# Nanobody substitutions against a DUF3813 domain-containing protein from Radiobacillus

A phenylalanine near the start of a helix, close to a proline and a tyrosine, distinguished this site on the Radiobacillus DUF3813 domain-containing protein. All structures and binding outcomes described here were computed by a predictive model rather than measured.

Target sequence, possibly one domain of the protein: MSKAFEALESARKAVENAQGNPFLYTEAQSELKQAEDLILQAQQQVNPGPELYRAQDLLRLLQETQQNL

Starting nanobody: QVQLVESGGGSVQAGGSLRLSCAASGTTGSLNYVGWFRQAPGKEREGVAALNVRRGSTYYADSVKGRFTVSLDNAKNTVYLQMNSLKPEDTALYYCAAVYLYRLSDGSRVLYDYWGQGTQVTVSA

Here is the predicted structure of the unmutated complex.
Amino acid sequence: MSKAFEALESARKAVENAQGNPFLYTEAQSELKQAEDLILQAQQQVNPGPELYRAQDLLRLLQETQQNL
Amino acid sequence: QVQLVESGGGSVQAGGSLRLSCAASGTTGSLNYVGWFRQAPGKEREGVAALNVRRGSTYYADSVKGRFTVSLDNAKNTVYLQMNSLKPEDTALYYCAAVYLYRLSDGSRVLYDYWGQGTQVTVSA
Repeated sequence: MSKAFEALESARKAVENAQGNPFLYTEAQSELKQAEDLILQAQQQVNPGPELYRAQDLLRLLQETQQNL
Repeated sequence: QVQLVESGGGSVQAGGSLRLSCAASGTTGSLNYVGWFRQAPGKEREGVAALNVRRGSTYYADSVKGRFTVSLDNAKNTVYLQMNSLKPEDTALYYCAAVYLYRLSDGSRVLYDYWGQGTQVTVSA
């Protein structure tokens, strides 16, 4: 889970930067994909906890933000 | 799977023009964004031009503003970069990137990005 939240923070910053610089749009998409992959890996654990649901919610929020840029 | 293929590169003298094409195939999604990027040997990749299809807006690096124009032909699924008044410093590998929006069966939306392999532009003095 800690790697997934680190990737989510990196993706959040990348999405924020893309709001001010359209050349960073694809980089933001790449960061979101990396975060998604790490969340999928964590989802395969035996006992997913409430942290997984928070990570999934944050990922969805960032993906929606990117879609509306 | 979407594939992007660039074409139109070549050699030209300073002051000349080239038109690059980025043709997309295999798409079932909606084109949301296109970016043109370039990289010269020994330099970092830089953005050149971008088209936000959703907003209908275009963006250009200061070094190409007024000389380059990005456009989209929806009927051909092709994005163009018209490059006029070319300078030796425009010499680079030019490649396109596109982001497509897909609608899933549960009503949610996802974005996928795709990159071309590039086309060489060489501008001699």

Numbering runs sequentially along each chain, without an antibody scheme. Initially, the nanobody covered target P22, F23, Y25, T26 and Q29, and reached the end of the target chain at Q66 to L69. Each design was compared with the template, the best sequence up to that point. All substitutions were in the binder.

## 1. S108T and Y112I

With S108T and Y112I in CDR3, the design was about as likely to bind, by the model, and the template stood. Position 108 made no lasting contact, and either side chain at 112 only grazed target Q29. Binder N32 lost its hydrogen bond to target Y25 at no evident cost.

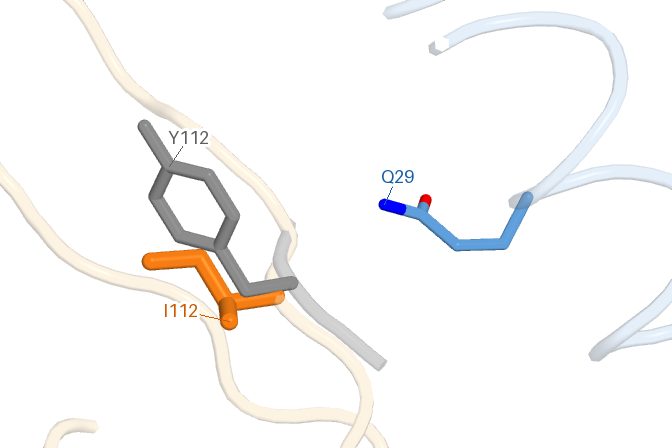
Y112I beside target Q29, with the old side chain gray, the new one orange and target residues blue. Throughout, dashed lines are the polar contacts of just the one model drawn; the description keeps to bonds found in a majority of the models.

## 2. Y33M and R54Y

Y33M in CDR1 and R54Y in CDR2 made binding less likely, by the model. Binder Y33 had hydrogen-bonded to the target P22 backbone and rested against P22, Y25 and T26, while R54 had bonded to the target N68 backbone. The variant could not be placed reliably, and either substitution might have been responsible.

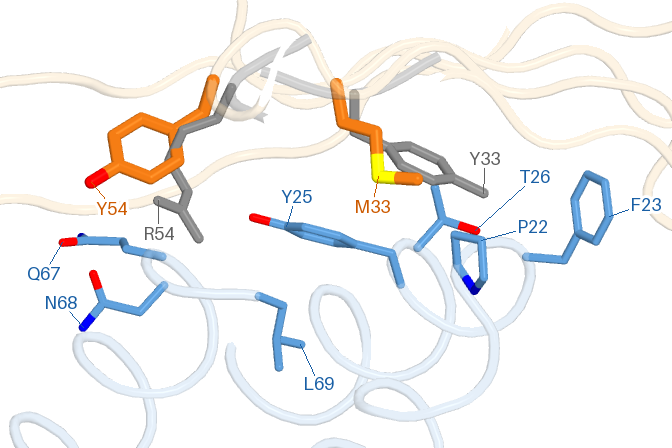
Y33M and R54Y with target P22, Y25, T26 and N68.

## 3. R109K, L111T and D113A

The model rated R109K, L111T and D113A, all in CDR3, more likely to bind, and all were carried forward. Backbone hydrogen bonds persisted from binder 109 to target Q67 and from 111 to target Q29. Threonine gave up leucine's packing against target Q66 and Q67, while alanine still touched Q29. Removing a charge at 113 may have eased burial, but the contacts did not explain the gain.

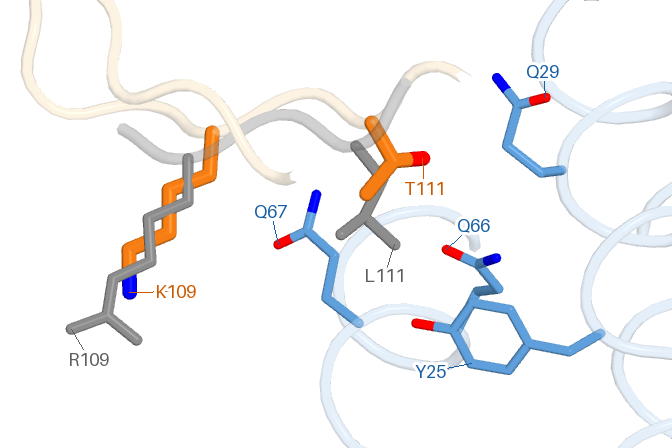
L111T and R109K near target Q29, Q66 and Q67.

## 4. R55D and T111L

R55D in CDR2 with T111L left the design much less likely to bind, by the model, and no dependable pose emerged. Binder R55 had lain against target L69 and bonded to the backbone of N68 and L69. Aspartate is short and cannot donate such bonds from its side chain. Since the starting pose had accommodated L111, R55D was the stronger suspect.

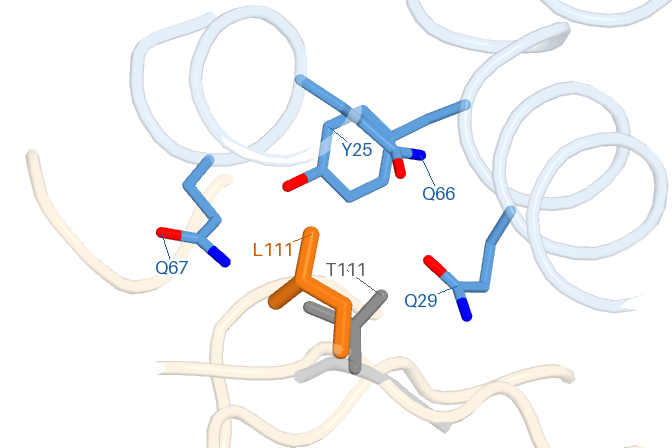
T111L with target Q29, Q66 and Q67.

## 5. Y33Q

Y33Q alone made the nanobody much less likely to bind in the prediction. The tyrosine had bonded to the target P22 backbone and contacted Y25 and T26; with glutamine, the complex was unresolved. Glutamine can also donate hydrogen bonds, which suggested that the ring's shape and reach mattered.

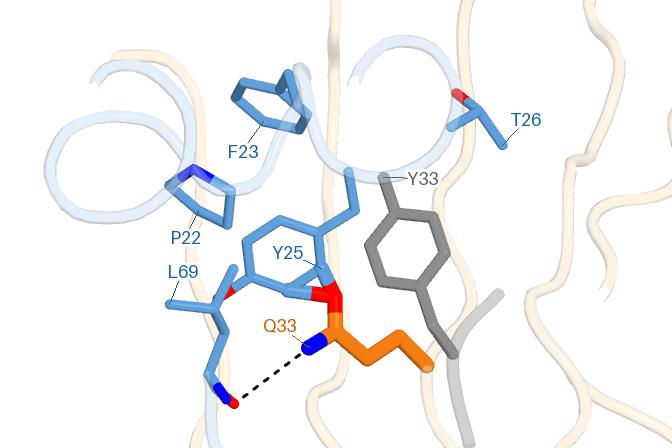
Y33Q with target P22, Y25 and T26.

## 6. V99L and L101Y

V99L and L101Y in CDR3 gave a design more likely to bind, by the model, and it became the template. The longer leucine at 99 kept contact with target Y25 and also reached Q29. Y101 did not hold its predecessor's contact with target Q67 here, but binder T111 gained a hydrogen bond to Q67 and packing against Q29. Better filling around Q29 was a plausible explanation.

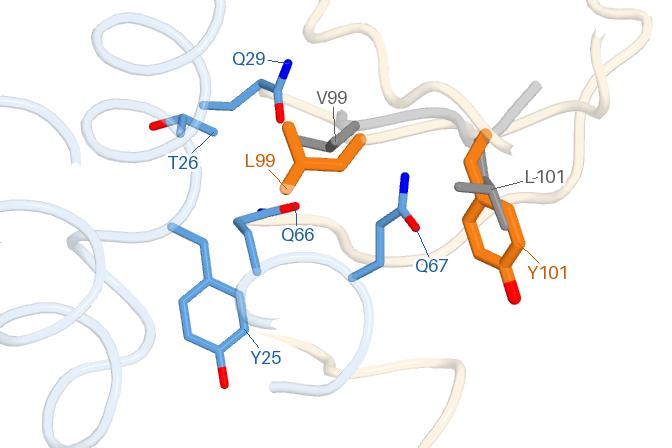
V99L and L101Y with target Y25, Q29 and Q67.

## 7. T111H and A113E

Predicted binding became less likely with T111H and A113E. Histidine retained the backbone bond to target Q29 and lay against Q66 and Q67, but lost threonine's bond to Q67 and its packing with Q29. Glutamate reached target T26 and bonded to S30. These additions perhaps failed to repay the lost interactions or the cost of burying a charge.

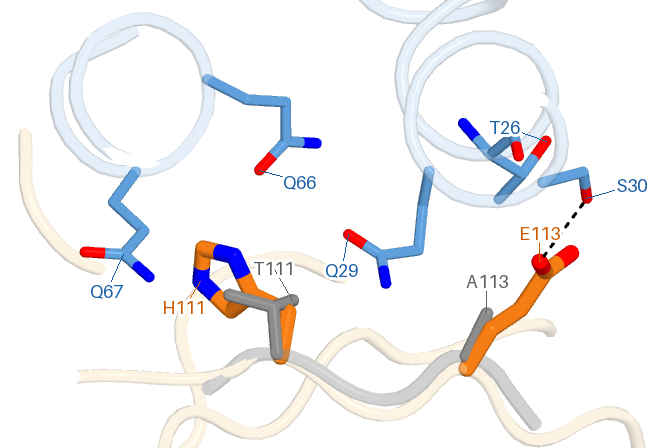
T111H and A113E with target T26, Q29, S30, Q66 and Q67.

## 8. Y33R and Y59R

Pairing Y33R with Y59R in CDR2 produced a design much less likely to bind, by the model. Both tyrosines had contacted target P22, and the variant had no trustworthy placement. Aromatic faces pair well with proline rings, a fit that flexible, charged arginines probably could not reproduce.

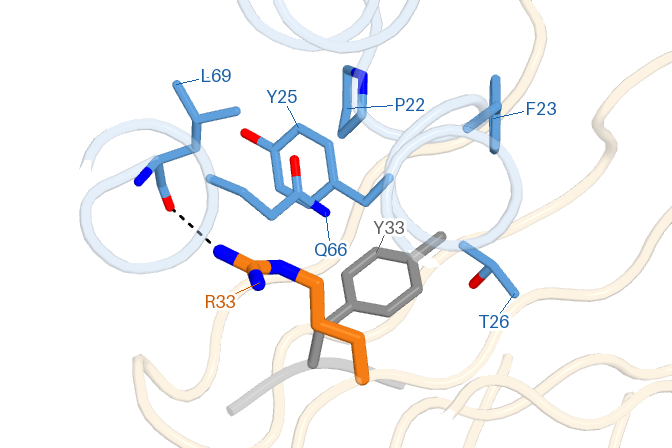
Y33R near target P22, F23 and Y25.

## 9. N52W and T111Y

The design carrying N52W in CDR2 and T111Y was predicted to be much less likely to bind. Binder N52 had bonded to the target L69 backbone, and T111 to Q29 and Q67. No reliable pose remained, so crowding by either large ring could only be inferred.

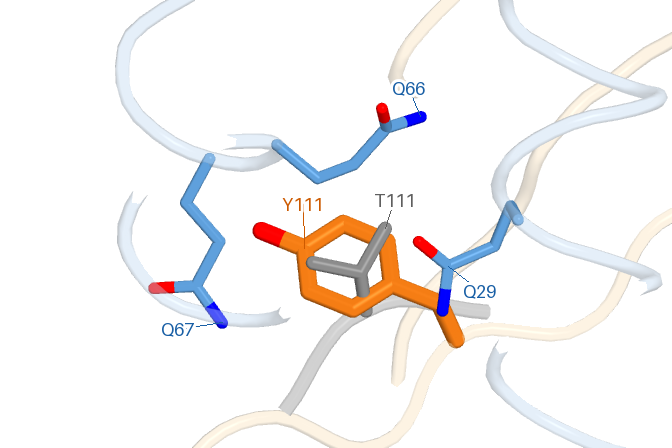
T111Y with target Q29, Q66 and Q67.

## 10. Y102M

Y102M in CDR3 made binding more likely, by the model, and entered the template. The tyrosine had made no persistent contact, and methionine merely brushed target Q67. However, binder V110 replaced K109 in forming a backbone bond to Q67, and T111 gained packing and a hydrogen bond with target Q66. The slimmer side chain may have let the loop settle differently.

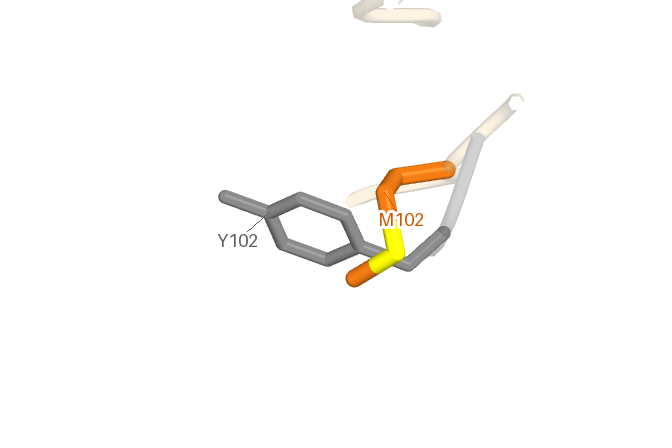
Y102M, with no target residue near enough to be drawn.

## 11. Y33W, R55Q and T111Y

Together, Y33W, R55Q and T111Y were much less likely to bind, by the model, which could not position the variant with confidence. They altered the binder's partners for target P22, L69 and the glutamines Q29, Q66 and Q67 at once. Tryptophan preserved aromaticity at 33, but its individual effect could not be separated.

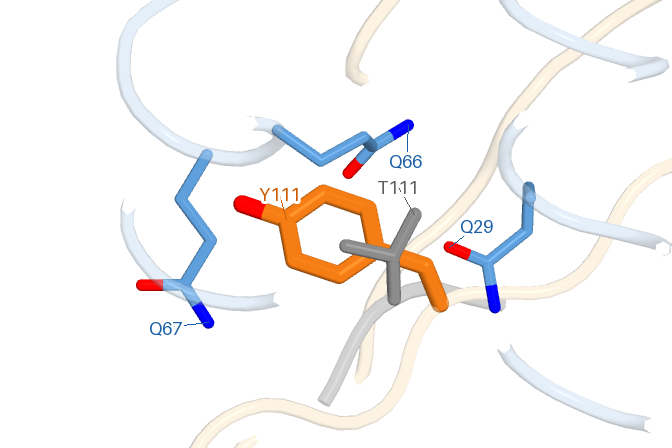
T111Y beside target Q29, Q66 and Q67.

## 12. R55F and Y101W

With R55F and Y101W, the model judged the design much less likely to bind. Phenylalanine only skimmed target L69, lacking the donors for arginine's bonds to the N68 and L69 backbone. Y101 had by then come to rest against target Q67, a contact tryptophan lost, and binder V110 also lost its bond there. New packing against target T26 apparently did not compensate.

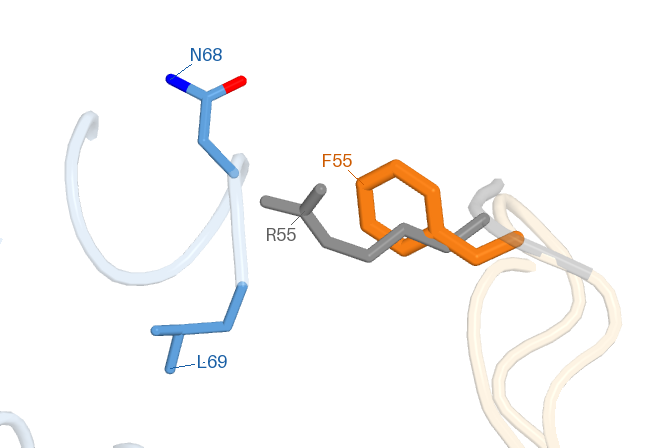
R55F with target N68 and L69.

## 13. L31I and N52K

L31I in CDR1 and N52K yielded a design more likely to bind, by the model, and both were retained. Neither residue at 31 engaged the target consistently. Lysine kept the bond to the target L69 backbone and added packing against Y25, presumably through its long aliphatic stem. Binder M102 gained a backbone bond to target Q67, while R54 released Q67 and N68. The contacts pointed to N52K, though it was not tested alone.

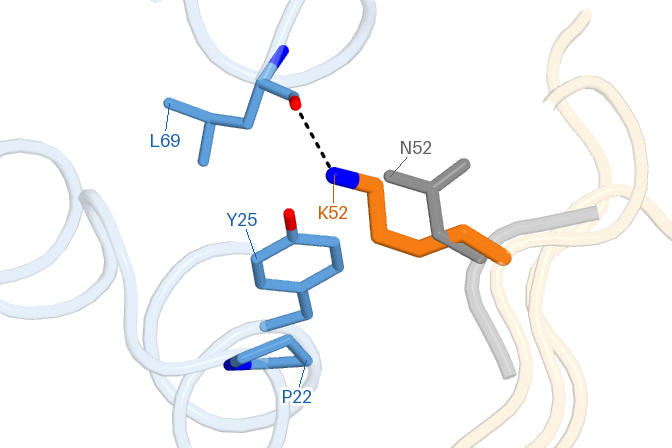
N52K with target P22, Y25 and L69.

## 14. Y101I and T111L

After Y101I and T111L, modelled binding was much less likely. Isoleucine lost contact with target Q67. Leucine lay against Q66 and Q67 but, lacking a hydroxyl, could not keep threonine's bonds to them. Binder K109 regained a backbone bond to Q67 yet lost the salt bridge to target E64 present in the template, suggesting a wider shift of CDR3.

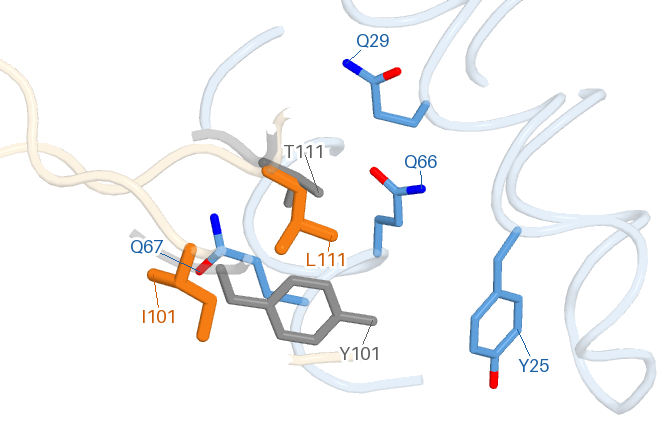
T111L and Y101I with target Q29, Q66 and Q67.

## 15. L99G and Y101V

L99G with Y101V was also much less likely to bind, by the model, and its placement was uncertain. Binder L99 had contacted target Y25 and Q29, and Y101 had contacted Q67. Shrinking both probably left gaps, and glycine may also have loosened the loop.

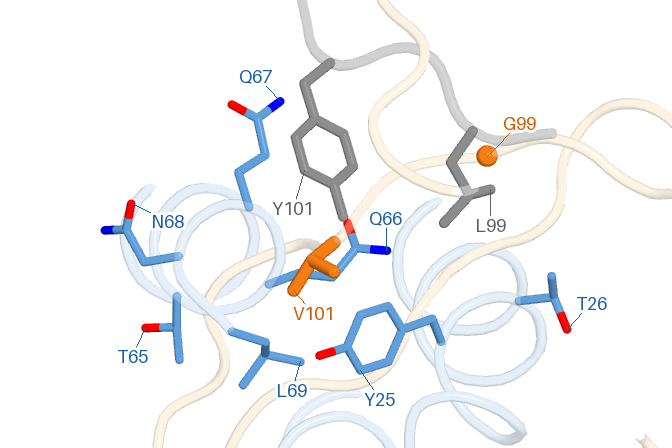
Y101V and L99G laid onto the template's pose, near target Y25, T26 and Q67.

## 16. K52N, Y59D and Y101A

The model found K52N, Y59D and Y101A much less likely to bind. Asparagine kept the bond to target L69 but not the packing with Y25; aspartate touched target P22 but not F23; alanine fell short of Q67. Binder A61 also lost F23. Although binder R54 recovered its backbone partners, the reduced nonpolar cover plausibly outweighed them.

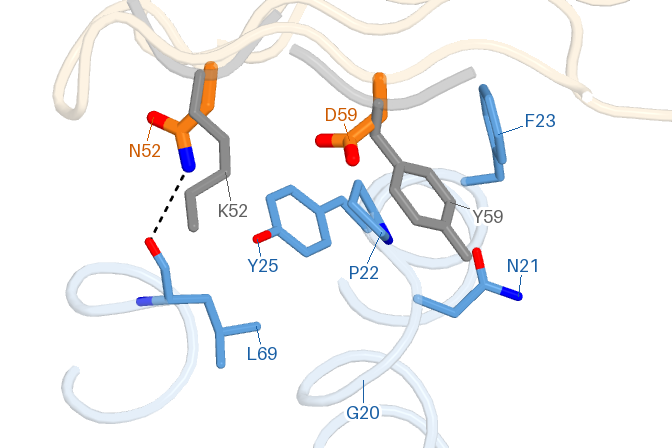
Y59D and K52N with target P22, F23, Y25 and L69.

## 17. Y33V, Y59D and V110L

Y33V, Y59D and the CDR3 substitution V110L made predicted binding much less likely. Both rings beside target P22 were removed, along with the valine whose backbone had bonded to Q67. No credible pose was obtained. The result was consistent with a need for aromatic cover at P22 but did not isolate it.

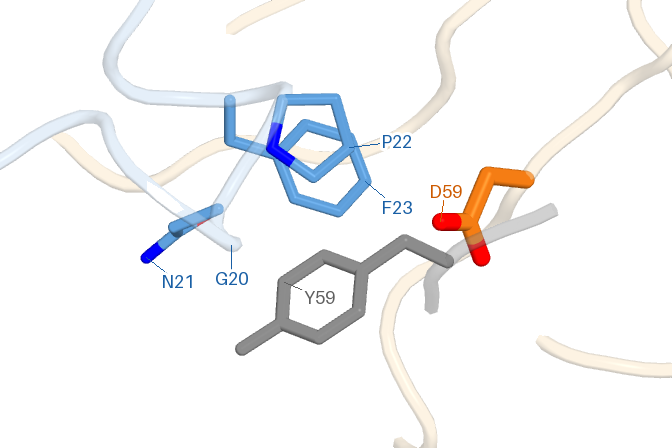
Y59D with target P22 and F23.

## 18. V110L and T111Q

Combining V110L with T111Q left the design much less likely to bind, by the model. Binder 110 lost its backbone bond to target Q67. Glutamine bonded to target Q29 and Q66 but no longer to Q67, and binder M102 and K109 lost their links to Q67 and E64 respectively. The larger side chains may have displaced the loop.

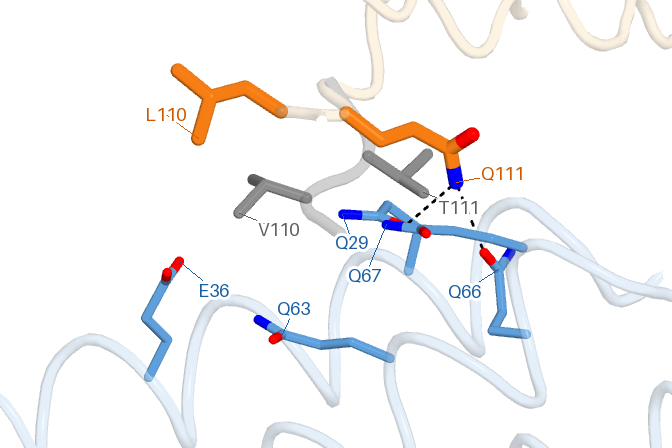
T111Q and V110L with target Q29, Q66 and Q67.

## What the predictions favored

Design 13 was the best overall, with a confidently modelled interface, and was much more likely to bind than the start, by the model. It carried L31I, N52K, V99L, L101Y, Y102M, R109K, L111T and D113A.

Final sequence: QVQLVESGGGSVQAGGSLRLSCAASGTTGSINYVGWFRQAPGKEREGVAALKVRRGSTYYADSVKGRFTVSLDNAKNTVYLQMNSLKPEDTALYYCAALYYMRLSDGSKVTYAYWGQGTQVTVSA

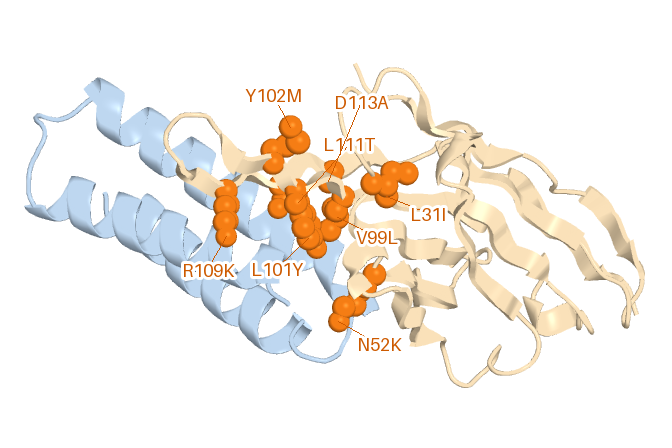
The final complex, with the target pale blue, the binder pale orange and side chains differing from the start as orange spheres.

The predictions favored aromatic and nonpolar cover over target P22, F23, Y25 and T26. Binder Y33 and Y59 flanked P22, while F37, A50 and A61 met F23 and framework W115 met T26. Leucine at 99 spanned target Y25 and Q29, and lysine at 52 linked Y25 to the L69 backbone.

At the target's glutamines, the model preferred a small hydroxyl-bearing threonine at binder 111, with Y101 against Q67 and the backbones of M102 and V110 bonded to it. Binder K109 paired with target E64, and a small, neutral A113 sat beside Q29.

The predictions argued against replacing binder Y33, enlarging T111, shrinking L99 or Y101, or placing a charge at 59. They also favored keeping R55, despite its absence from the final interface contacts. Only Y33Q and Y102M were tested singly, so the other preferences remained inferences from combined substitutions.